# Substitutions in a minibinder against Wolbachia ribosomal protein uL18

The target was large ribosomal subunit protein uL18 from Wolbachia.

Target sequence: MRRLYNFLSNYERRKIRNRKKLNGNFRISLFKSNRHFYAQLIDDTKSITLTSASTLDPKIRDACKSKVNANSVRQVASLMAERLSGVKLDQQIIFDCGAYKYTGVISQFAEVLRNAGLRF

Starting minibinder: SEIEEMLEQQLELLREPYDETMEVIAEDPAHRDDAIAFFEWEANRFRSDLRGAEEPALQAMFRRLIEAAEEYADRARAIPQ

Every structure and outcome here reflects a computed prediction of the interface, and none was measured in a lab.

## Thr21Tyr and Arg51Leu

Tyrosine in place of the binder's Thr21 and leucine in place of Arg51 gave a large predicted gain. Thr21 had packed against the target's Leu56, and the longer aromatic side chain also reached His36. Leu51 settled against the target's Arg13, where arginine had made no stable contact and might have been repelled. The binder shifted, and its Glu23 formed a salt bridge with the target's Arg61. Either substitution could have helped, and both entered the baseline.

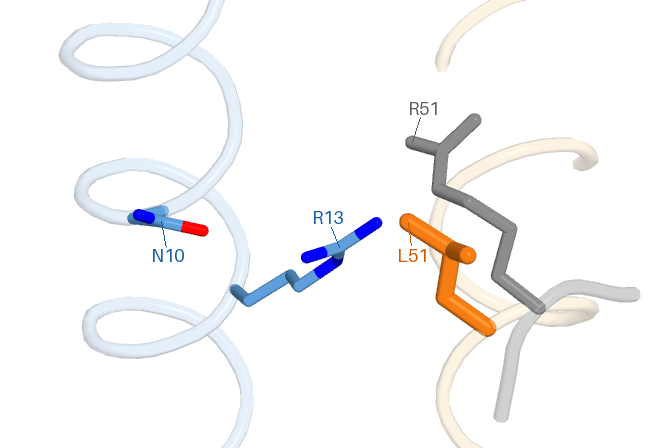
Arg51Leu near the target's Asn10 and Arg13, with the old side chain gray, the new one orange and target residues blue. In every panel, a dashed line is a polar contact in that particular model; some don't hold up in repeat predictions, and the text doesn't count them.

## Gln10Met and Phe62Tyr

With methionine in place of Gln10 and tyrosine in place of Phe62, predicted affinity fell sharply. Methionine still packed against the target's Ile48 and Thr49, but lacked the amide that had hydrogen-bonded to the Thr49 backbone. Tyr62 added a hydrogen bond to the target's Ser47, yet the binder moved and the Glu23 salt bridge broke.

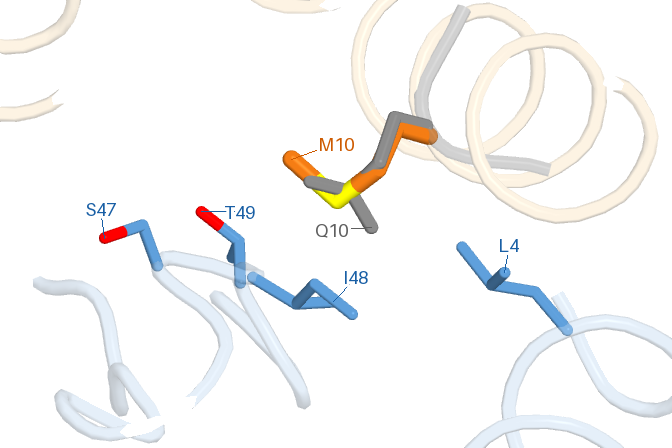
Gln10Met near the target's Ser47, Ile48 and Thr49, with the old binder overlaid on the new pose.

## Leu14Glu and Glu42Asp

Glutamate in place of Leu14, together with aspartate in place of Glu42, ranked far lower. Unlike leucine, Glu14 hydrogen-bonded to the target's Thr49, and Asp42 kept the bond to the target's Gln40. In the shifted pose, however, the binder's Gln10 lost its hold on Thr49 and Glu23 lost its salt bridge. The new bonds may have displaced more useful ones.

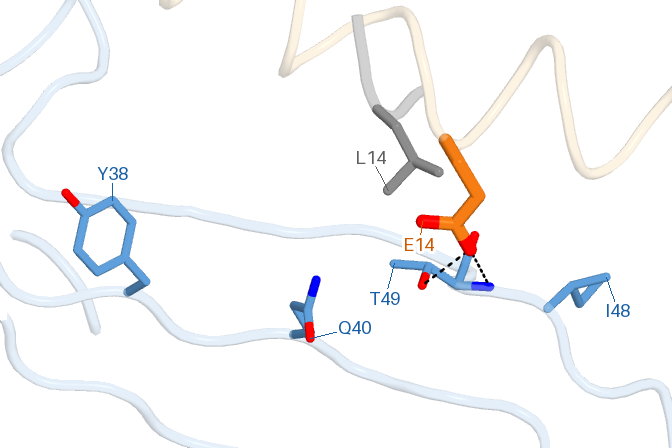
Leu14Glu beside the target's Tyr38, Gln40, Ile48 and Thr49.

## Pro29Ser and Leu51Gln

Serine in place of Pro29 and glutamine in place of Leu51 left the ranking about level, so the baseline stayed. Position 29 had no stable target contact either way, and Gln51 gave up the packing on the target's Arg13. That suggested Tyr21 had mattered more than Leu51 in the first gain.

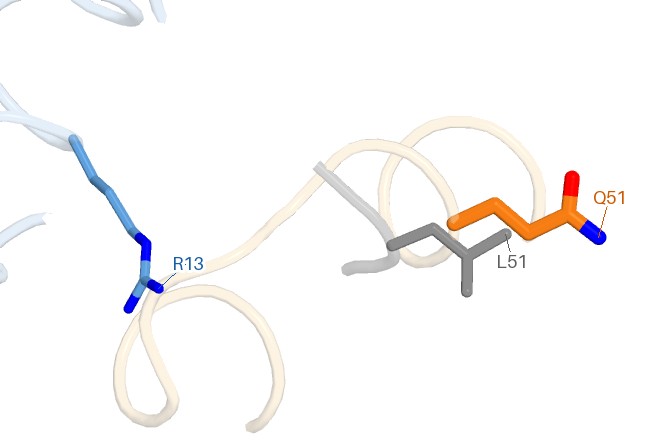
Leu51Gln next to the target's Arg13.

## Phe38Val and Arg45Gln

A large predicted loss followed from valine in place of Phe38 and glutamine in place of Arg45, and the binder could no longer be placed reliably. Phe38 had rested against the target's aromatic Phe31 and Tyr38. Arg45 had hydrogen-bonded to the target's Gln40, Thr49 and Ser47 backbone while lying against Ile42. Both replacements were shorter and may have been unable to reach these partners.

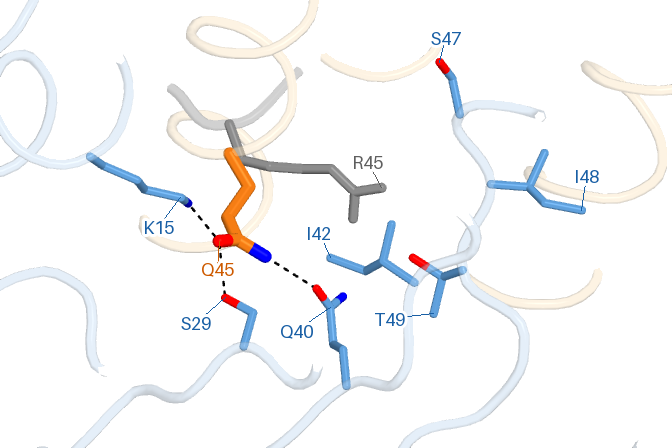
Arg45Gln with the target's Gln40, Ile42, Ser47 and Thr49.

## Gln10Thr and Ser48Asn

The variant with threonine in place of Gln10 and asparagine in place of Ser48 ranked far lower and had no dependable pose. The binder's Ser48 had made no lasting contact, so suspicion fell on position 10. Threonine was probably too short to reproduce glutamine's bond to the target's Thr49 backbone.

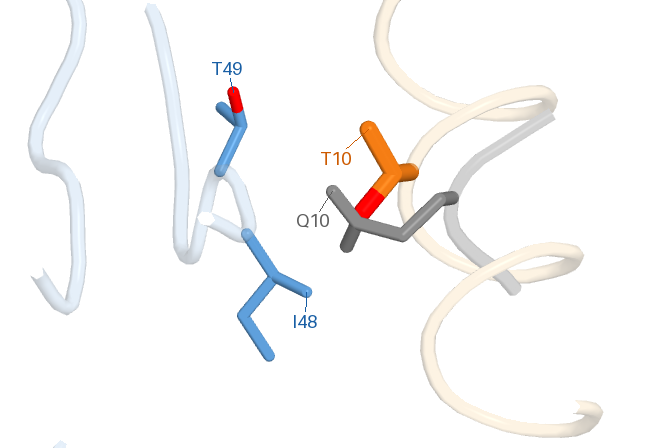
Gln10Thr beside the target's Ile48 and Thr49.

## Tyr21Lys and Trp41Phe

Lysine in place of Tyr21 and phenylalanine in place of Trp41 caused a steep fall in predicted affinity, leaving the binding position uncertain. Tyr21 had covered the target's His36 and Leu56, and Trp41 its Leu30, Phe31 and Tyr38. One substitution traded a ring for a flexible charge and the other shrank a ring, and this variant could not separate them.

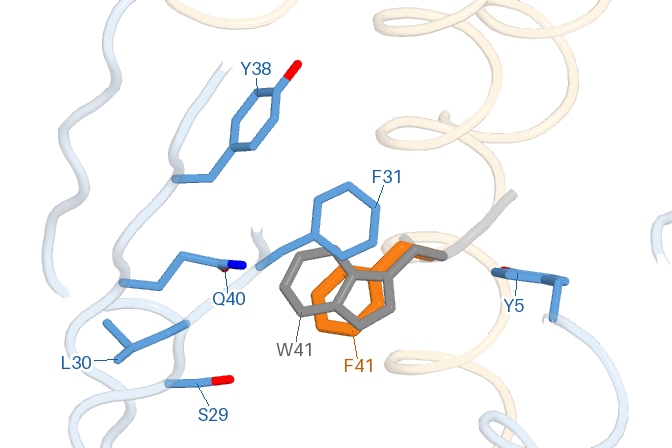
Trp41Phe among the target's Leu30, Phe31 and Tyr38.

## Trp41Phe and Leu58Lys

Phenylalanine in place of Trp41, now with lysine in place of Leu58, produced a predicted gain. Phe41 kept the packing on the target's Leu30 and Phe31, though not Tyr38. Lys58 only grazed the target's Thr45 and Lys46, and the binder's Met6 came against the target's Ile48. These contacts did not clearly explain the gain, but the tolerance of Phe41 implicated Lys21 in the previous loss. Both substitutions joined the baseline.

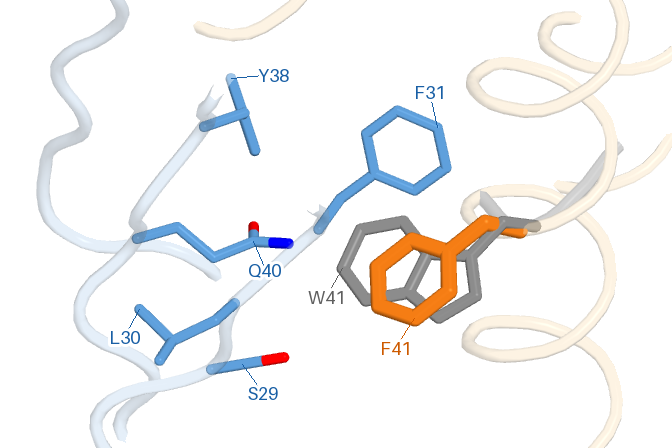
Trp41Phe with the target's Ser29, Leu30, Phe31 and Tyr38.

## Leu13Phe and Arg47Ser

Predicted affinity fell with phenylalanine in place of Leu13 and serine in place of Arg47. Leu13 had packed on the target's Thr49 and Leu50, whereas the ring met Thr49 and Thr51. Position 47 only brushed the target's N-terminal segment in either form. The binder's Met6 and Asp49 lost their packing on the target's Ile48 and Ser47, but which substitution was responsible was unclear.

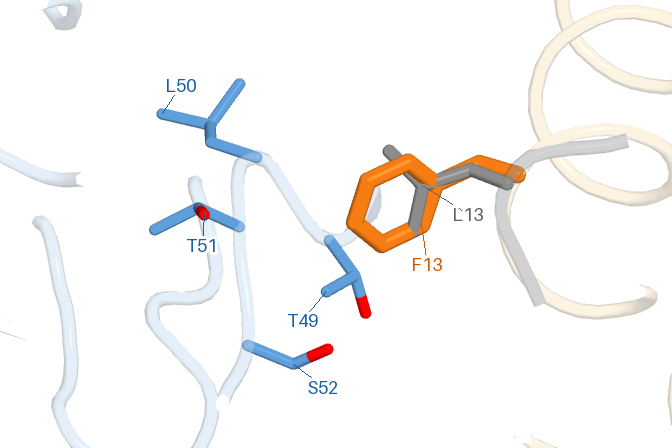
Leu13Phe along the target's Thr49, Leu50, Thr51 and Ser52.

## Glu40Asp and Arg45Ala

Aspartate in place of Glu40 and alanine in place of Arg45 brought a large predicted loss. The binder's position 40 made no stable contact before or after. Alanine erased Arg45's hydrogen bonds to the target's Gln40 and Thr49 and its packing on Ile42. This was the likely cause, since arginine offers both a long packing surface and a hydrogen-bonding tip.

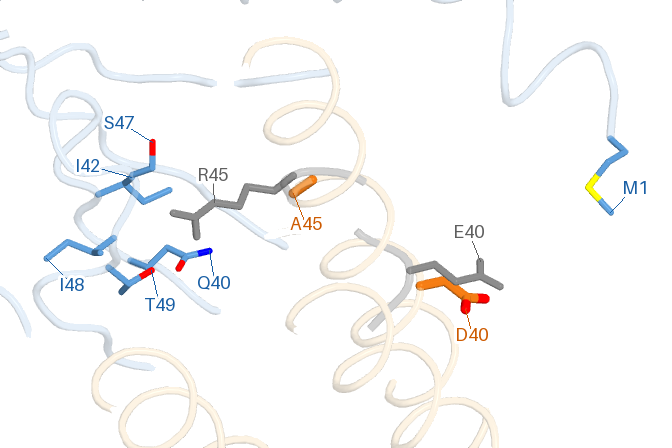
Arg45Ala and Glu40Asp, with target residues including Gln40, Ile42 and Thr49.

## Tyr21Leu and Ile66Val

With leucine in place of Tyr21 and valine in place of Ile66, the design ranked far lower. Leu21 reached the target's Leu56 but missed His36, just as the original threonine had. The binder's position 66 stayed out of steady contact. Hydrophobicity alone therefore seemed insufficient at position 21, where a ring could span both target residues.

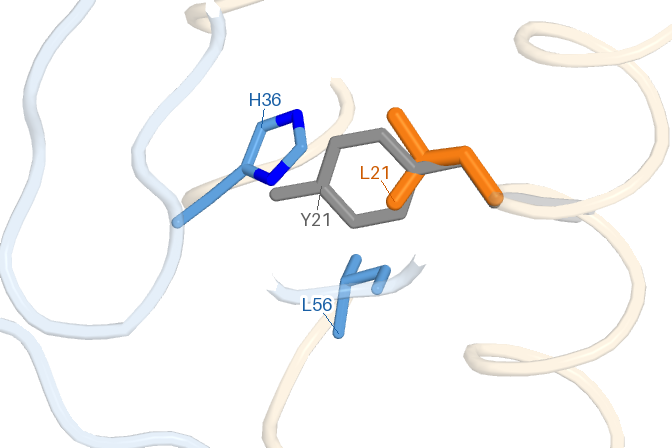
Tyr21Leu beside the target's His36 and Leu56.

## Leu14Met and Phe38Asn

Methionine in place of Leu14 and asparagine in place of Phe38 lowered predicted affinity greatly. Leu14 had only skimmed the target, and methionine made no lasting contact. Phe38 had packed against the target's Phe31, His36 and Tyr38, of which asparagine retained just Phe31, and the binder shifted. A small polar side chain was probably a poor match for this aromatic patch.

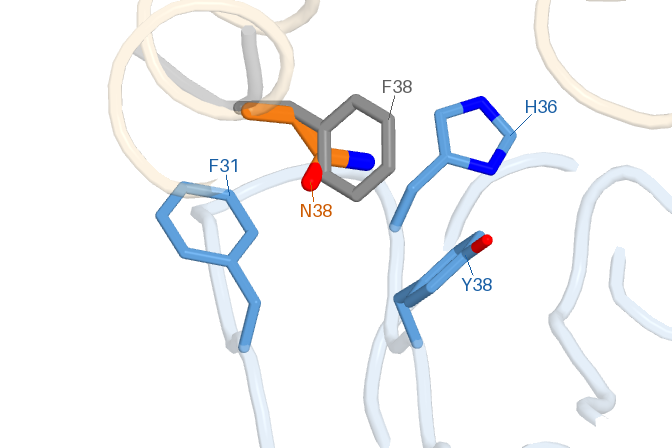
Phe38Asn near the target's Phe31, His36 and Tyr38.

## Leu13Tyr and Ile66Trp

The combination of tyrosine in place of Leu13 and tryptophan in place of Ile66 ranked lower. Tyr13 left the target's Leu50 but added packing on Thr51 and Ser52, plus hydrogen bonds to Ser52. Trp66 found no steady target contact, and the binder's Met6 lost the target's Ile48. The contacts did not readily explain the loss, though bulky Trp66 may have strained the binder's own fold.

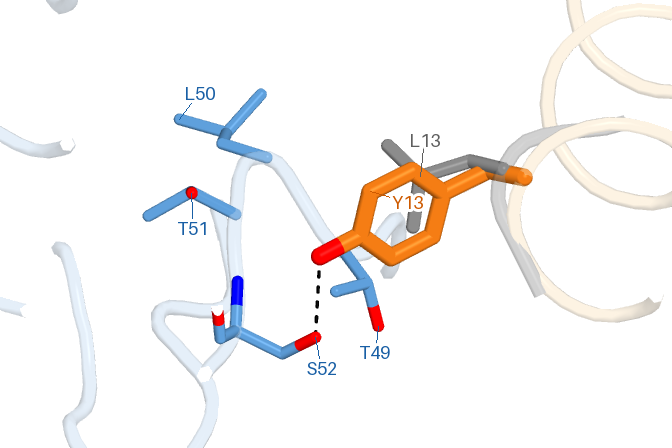
Leu13Tyr along the target's Thr49, Leu50, Thr51 and Ser52.

## Asp34Leu and Glu42Pro

Leucine in place of Asp34 and proline in place of Glu42 gave a large predicted loss, with no trustworthy placement of the binder. Asp34 had hydrogen-bonded to the target's Ser33 and Arg35 backbone, which a leucine side chain cannot do. Proline removed the group that bonded to the target's Gln40 and probably distorted the binder's second helix. Either could have been enough.

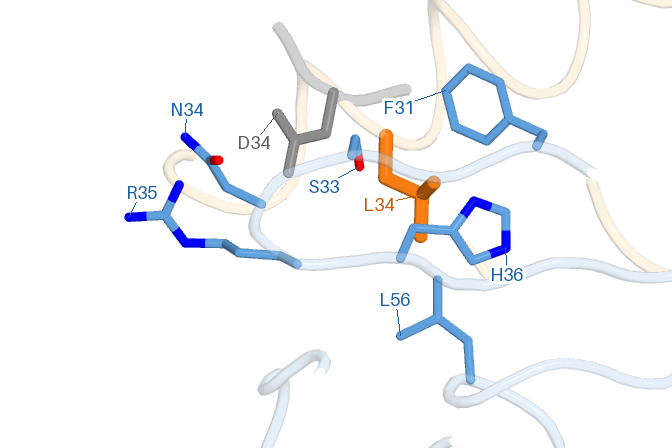
Asp34Leu near the target's Ser33, Asn34, Arg35 and His36, with the variant overlaid on the earlier pose.

## Tyr21Phe and Glu42Lys

Predicted affinity rose with phenylalanine in place of Tyr21 and lysine in place of Glu42. Phe21 still spanned the target's His36 and Leu56, so the hydroxyl appeared dispensable. Lys42 kept the hydrogen bond to the target's Gln40 and also bonded to and packed against Tyr38, perhaps thanks to its longer reach. The pose shifted, restoring the salt bridge between the binder's Glu23 and the target's Arg61. The pair became part of the baseline, with the credit undivided.

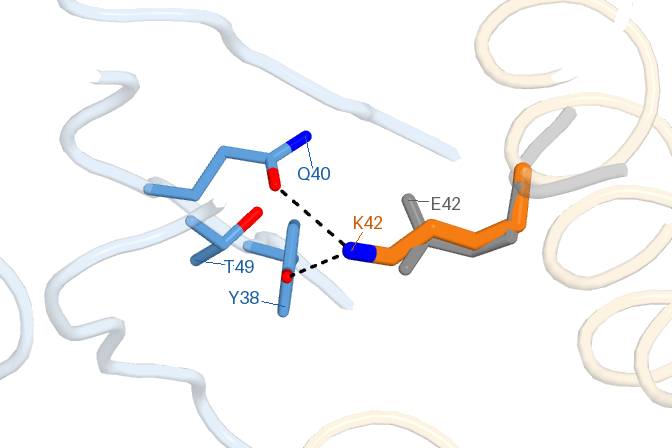
Glu42Lys with the target's Tyr38, Gln40 and Thr49.

## Leu13Phe and Glu54Lys

Phenylalanine in place of Leu13 and lysine in place of Glu54 made little difference to the ranking, and neither was kept. Phe13 extended leucine's packing from the target's Thr49 to Leu50 and Thr51, while Lys54 lost glutamate's salt bridge to the target's Arg17. The effects may have cancelled, or both may have been small.

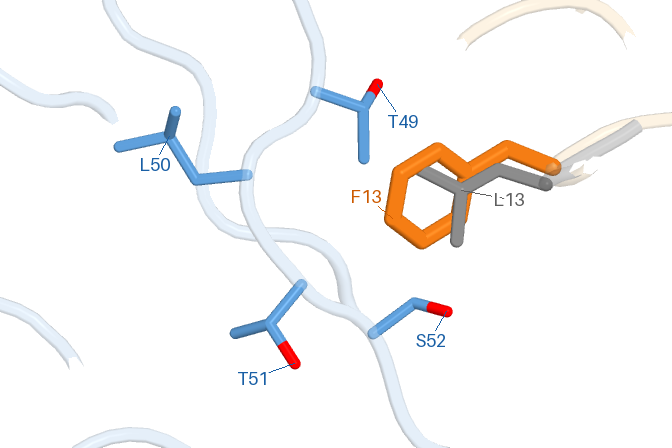
Leu13Phe against the target's Thr49, Leu50 and Thr51.

## Arg47Ile and Glu70Ile

Isoleucine in place of both Arg47 and Glu70 left predicted affinity essentially unchanged, and the baseline held. Arg47 had sat near the like charge of the target's Arg3, while Glu70 had formed a salt bridge with it. Both isoleucines packed on the target's Tyr5 instead, apparently an even trade.

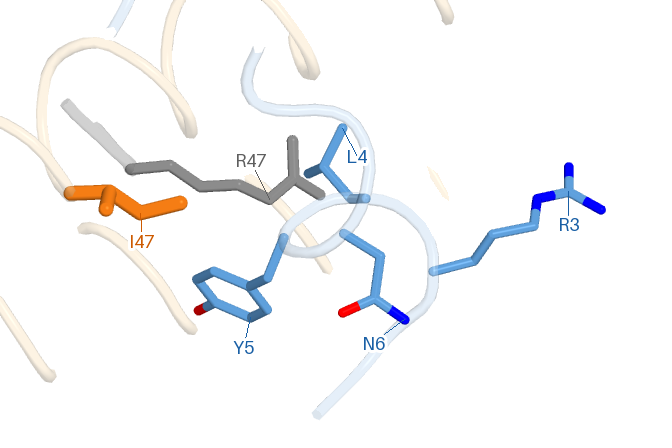
Arg47Ile near the target's Arg3, Leu4, Tyr5 and Asn6.

## Asp34Lys and Phe41Trp

Lysine in place of Asp34 and tryptophan in place of Phe41 ranked far lower, and no reliable pose emerged. Phe41 had packed on the target's Leu30, Phe31 and Tyr38, but earlier baselines had accommodated tryptophan there, making Lys34 the likelier cause. Asp34 had hydrogen-bonded to the target's Ser33 and the backbone of Asn34 and Arg35, and formed a salt bridge with Arg35. Lysine would bring a positive charge to that arginine.

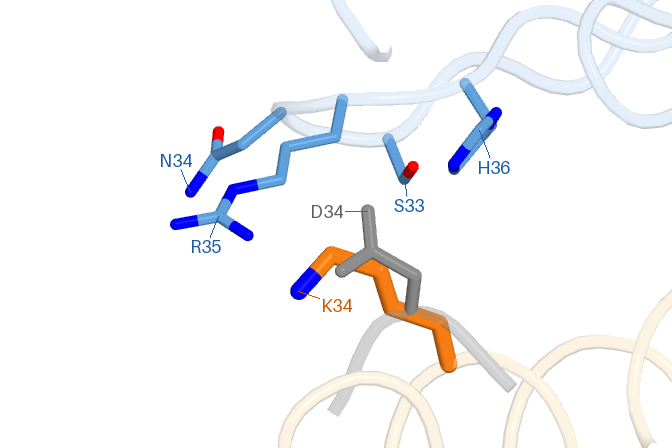
Asp34Lys with the target's Ser33, Asn34, Arg35 and His36.

## Glu20Tyr and Arg47Tyr

The variant with tyrosine in place of both Glu20 and Arg47 ranked about the same and was not adopted. Tyr20 kept the packing on the target's Leu56 and Pro58 and lay against Asp57, which had been a like-charged neighbor. Tyr47 exchanged proximity to the target's Arg3 for packing on Tyr5. Removing these apparent repulsions achieved little, perhaps because water already screened them.

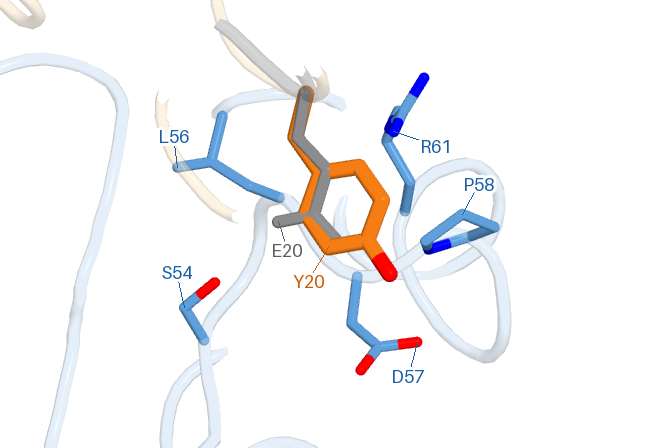
Glu20Tyr near the target's Leu56, Asp57, Pro58 and Arg61.

## What the predictions favored

The best design carried Phe21, Phe41, Lys42, Leu51 and Lys58. It ranked far higher than the start and had a confidently predicted interface.

Final minibinder: SEIEEMLEQQLELLREPYDEFMEVIAEDPAHRDDAIAFFEFKANRFRSDLLGAEEPAKQAMFRRLIEAAEEYADRARAIPQ

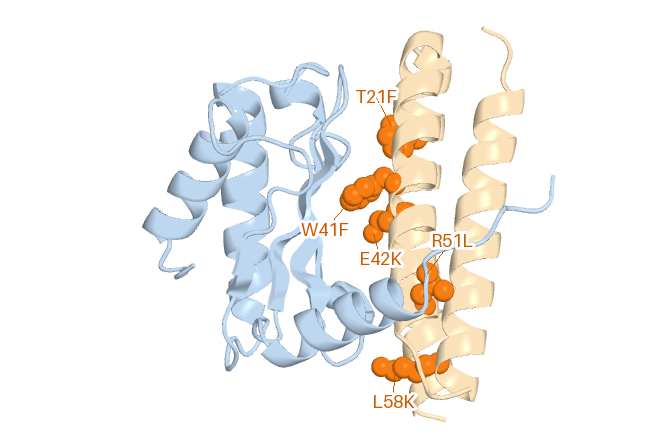
The whole final complex, with the target pale blue, the binder pale orange and side chains that differ from the start as orange spheres.

Because substitutions came in pairs, these preferences remain inferences. The predictions favored aromatic packing at the center: a ring at binder position 21 across the target's His36 and Leu56, and phenylalanines at 38 and 41 against its Leu30, Phe31 and Tyr38 patch.

Around that core they favored specific polar side chains. The binder's Gln10 reached the target's Thr49 backbone, Asp34 held the loop from Ser33 to Arg35, and Arg45 linked Gln40 and Thr49. Lysine at binder position 42 suited the target's Tyr38 and Gln40. Extra contacts from binder positions 13, 20, 47 and 70 brought no net predicted gain.

The changes to avoid were those that accompanied large predicted losses: dropping the ring at binder position 21 or 38, shortening Arg45, replacing Gln10, putting a nonpolar or positive residue at 34, adding a charge at 14, or placing aspartate or proline at 42.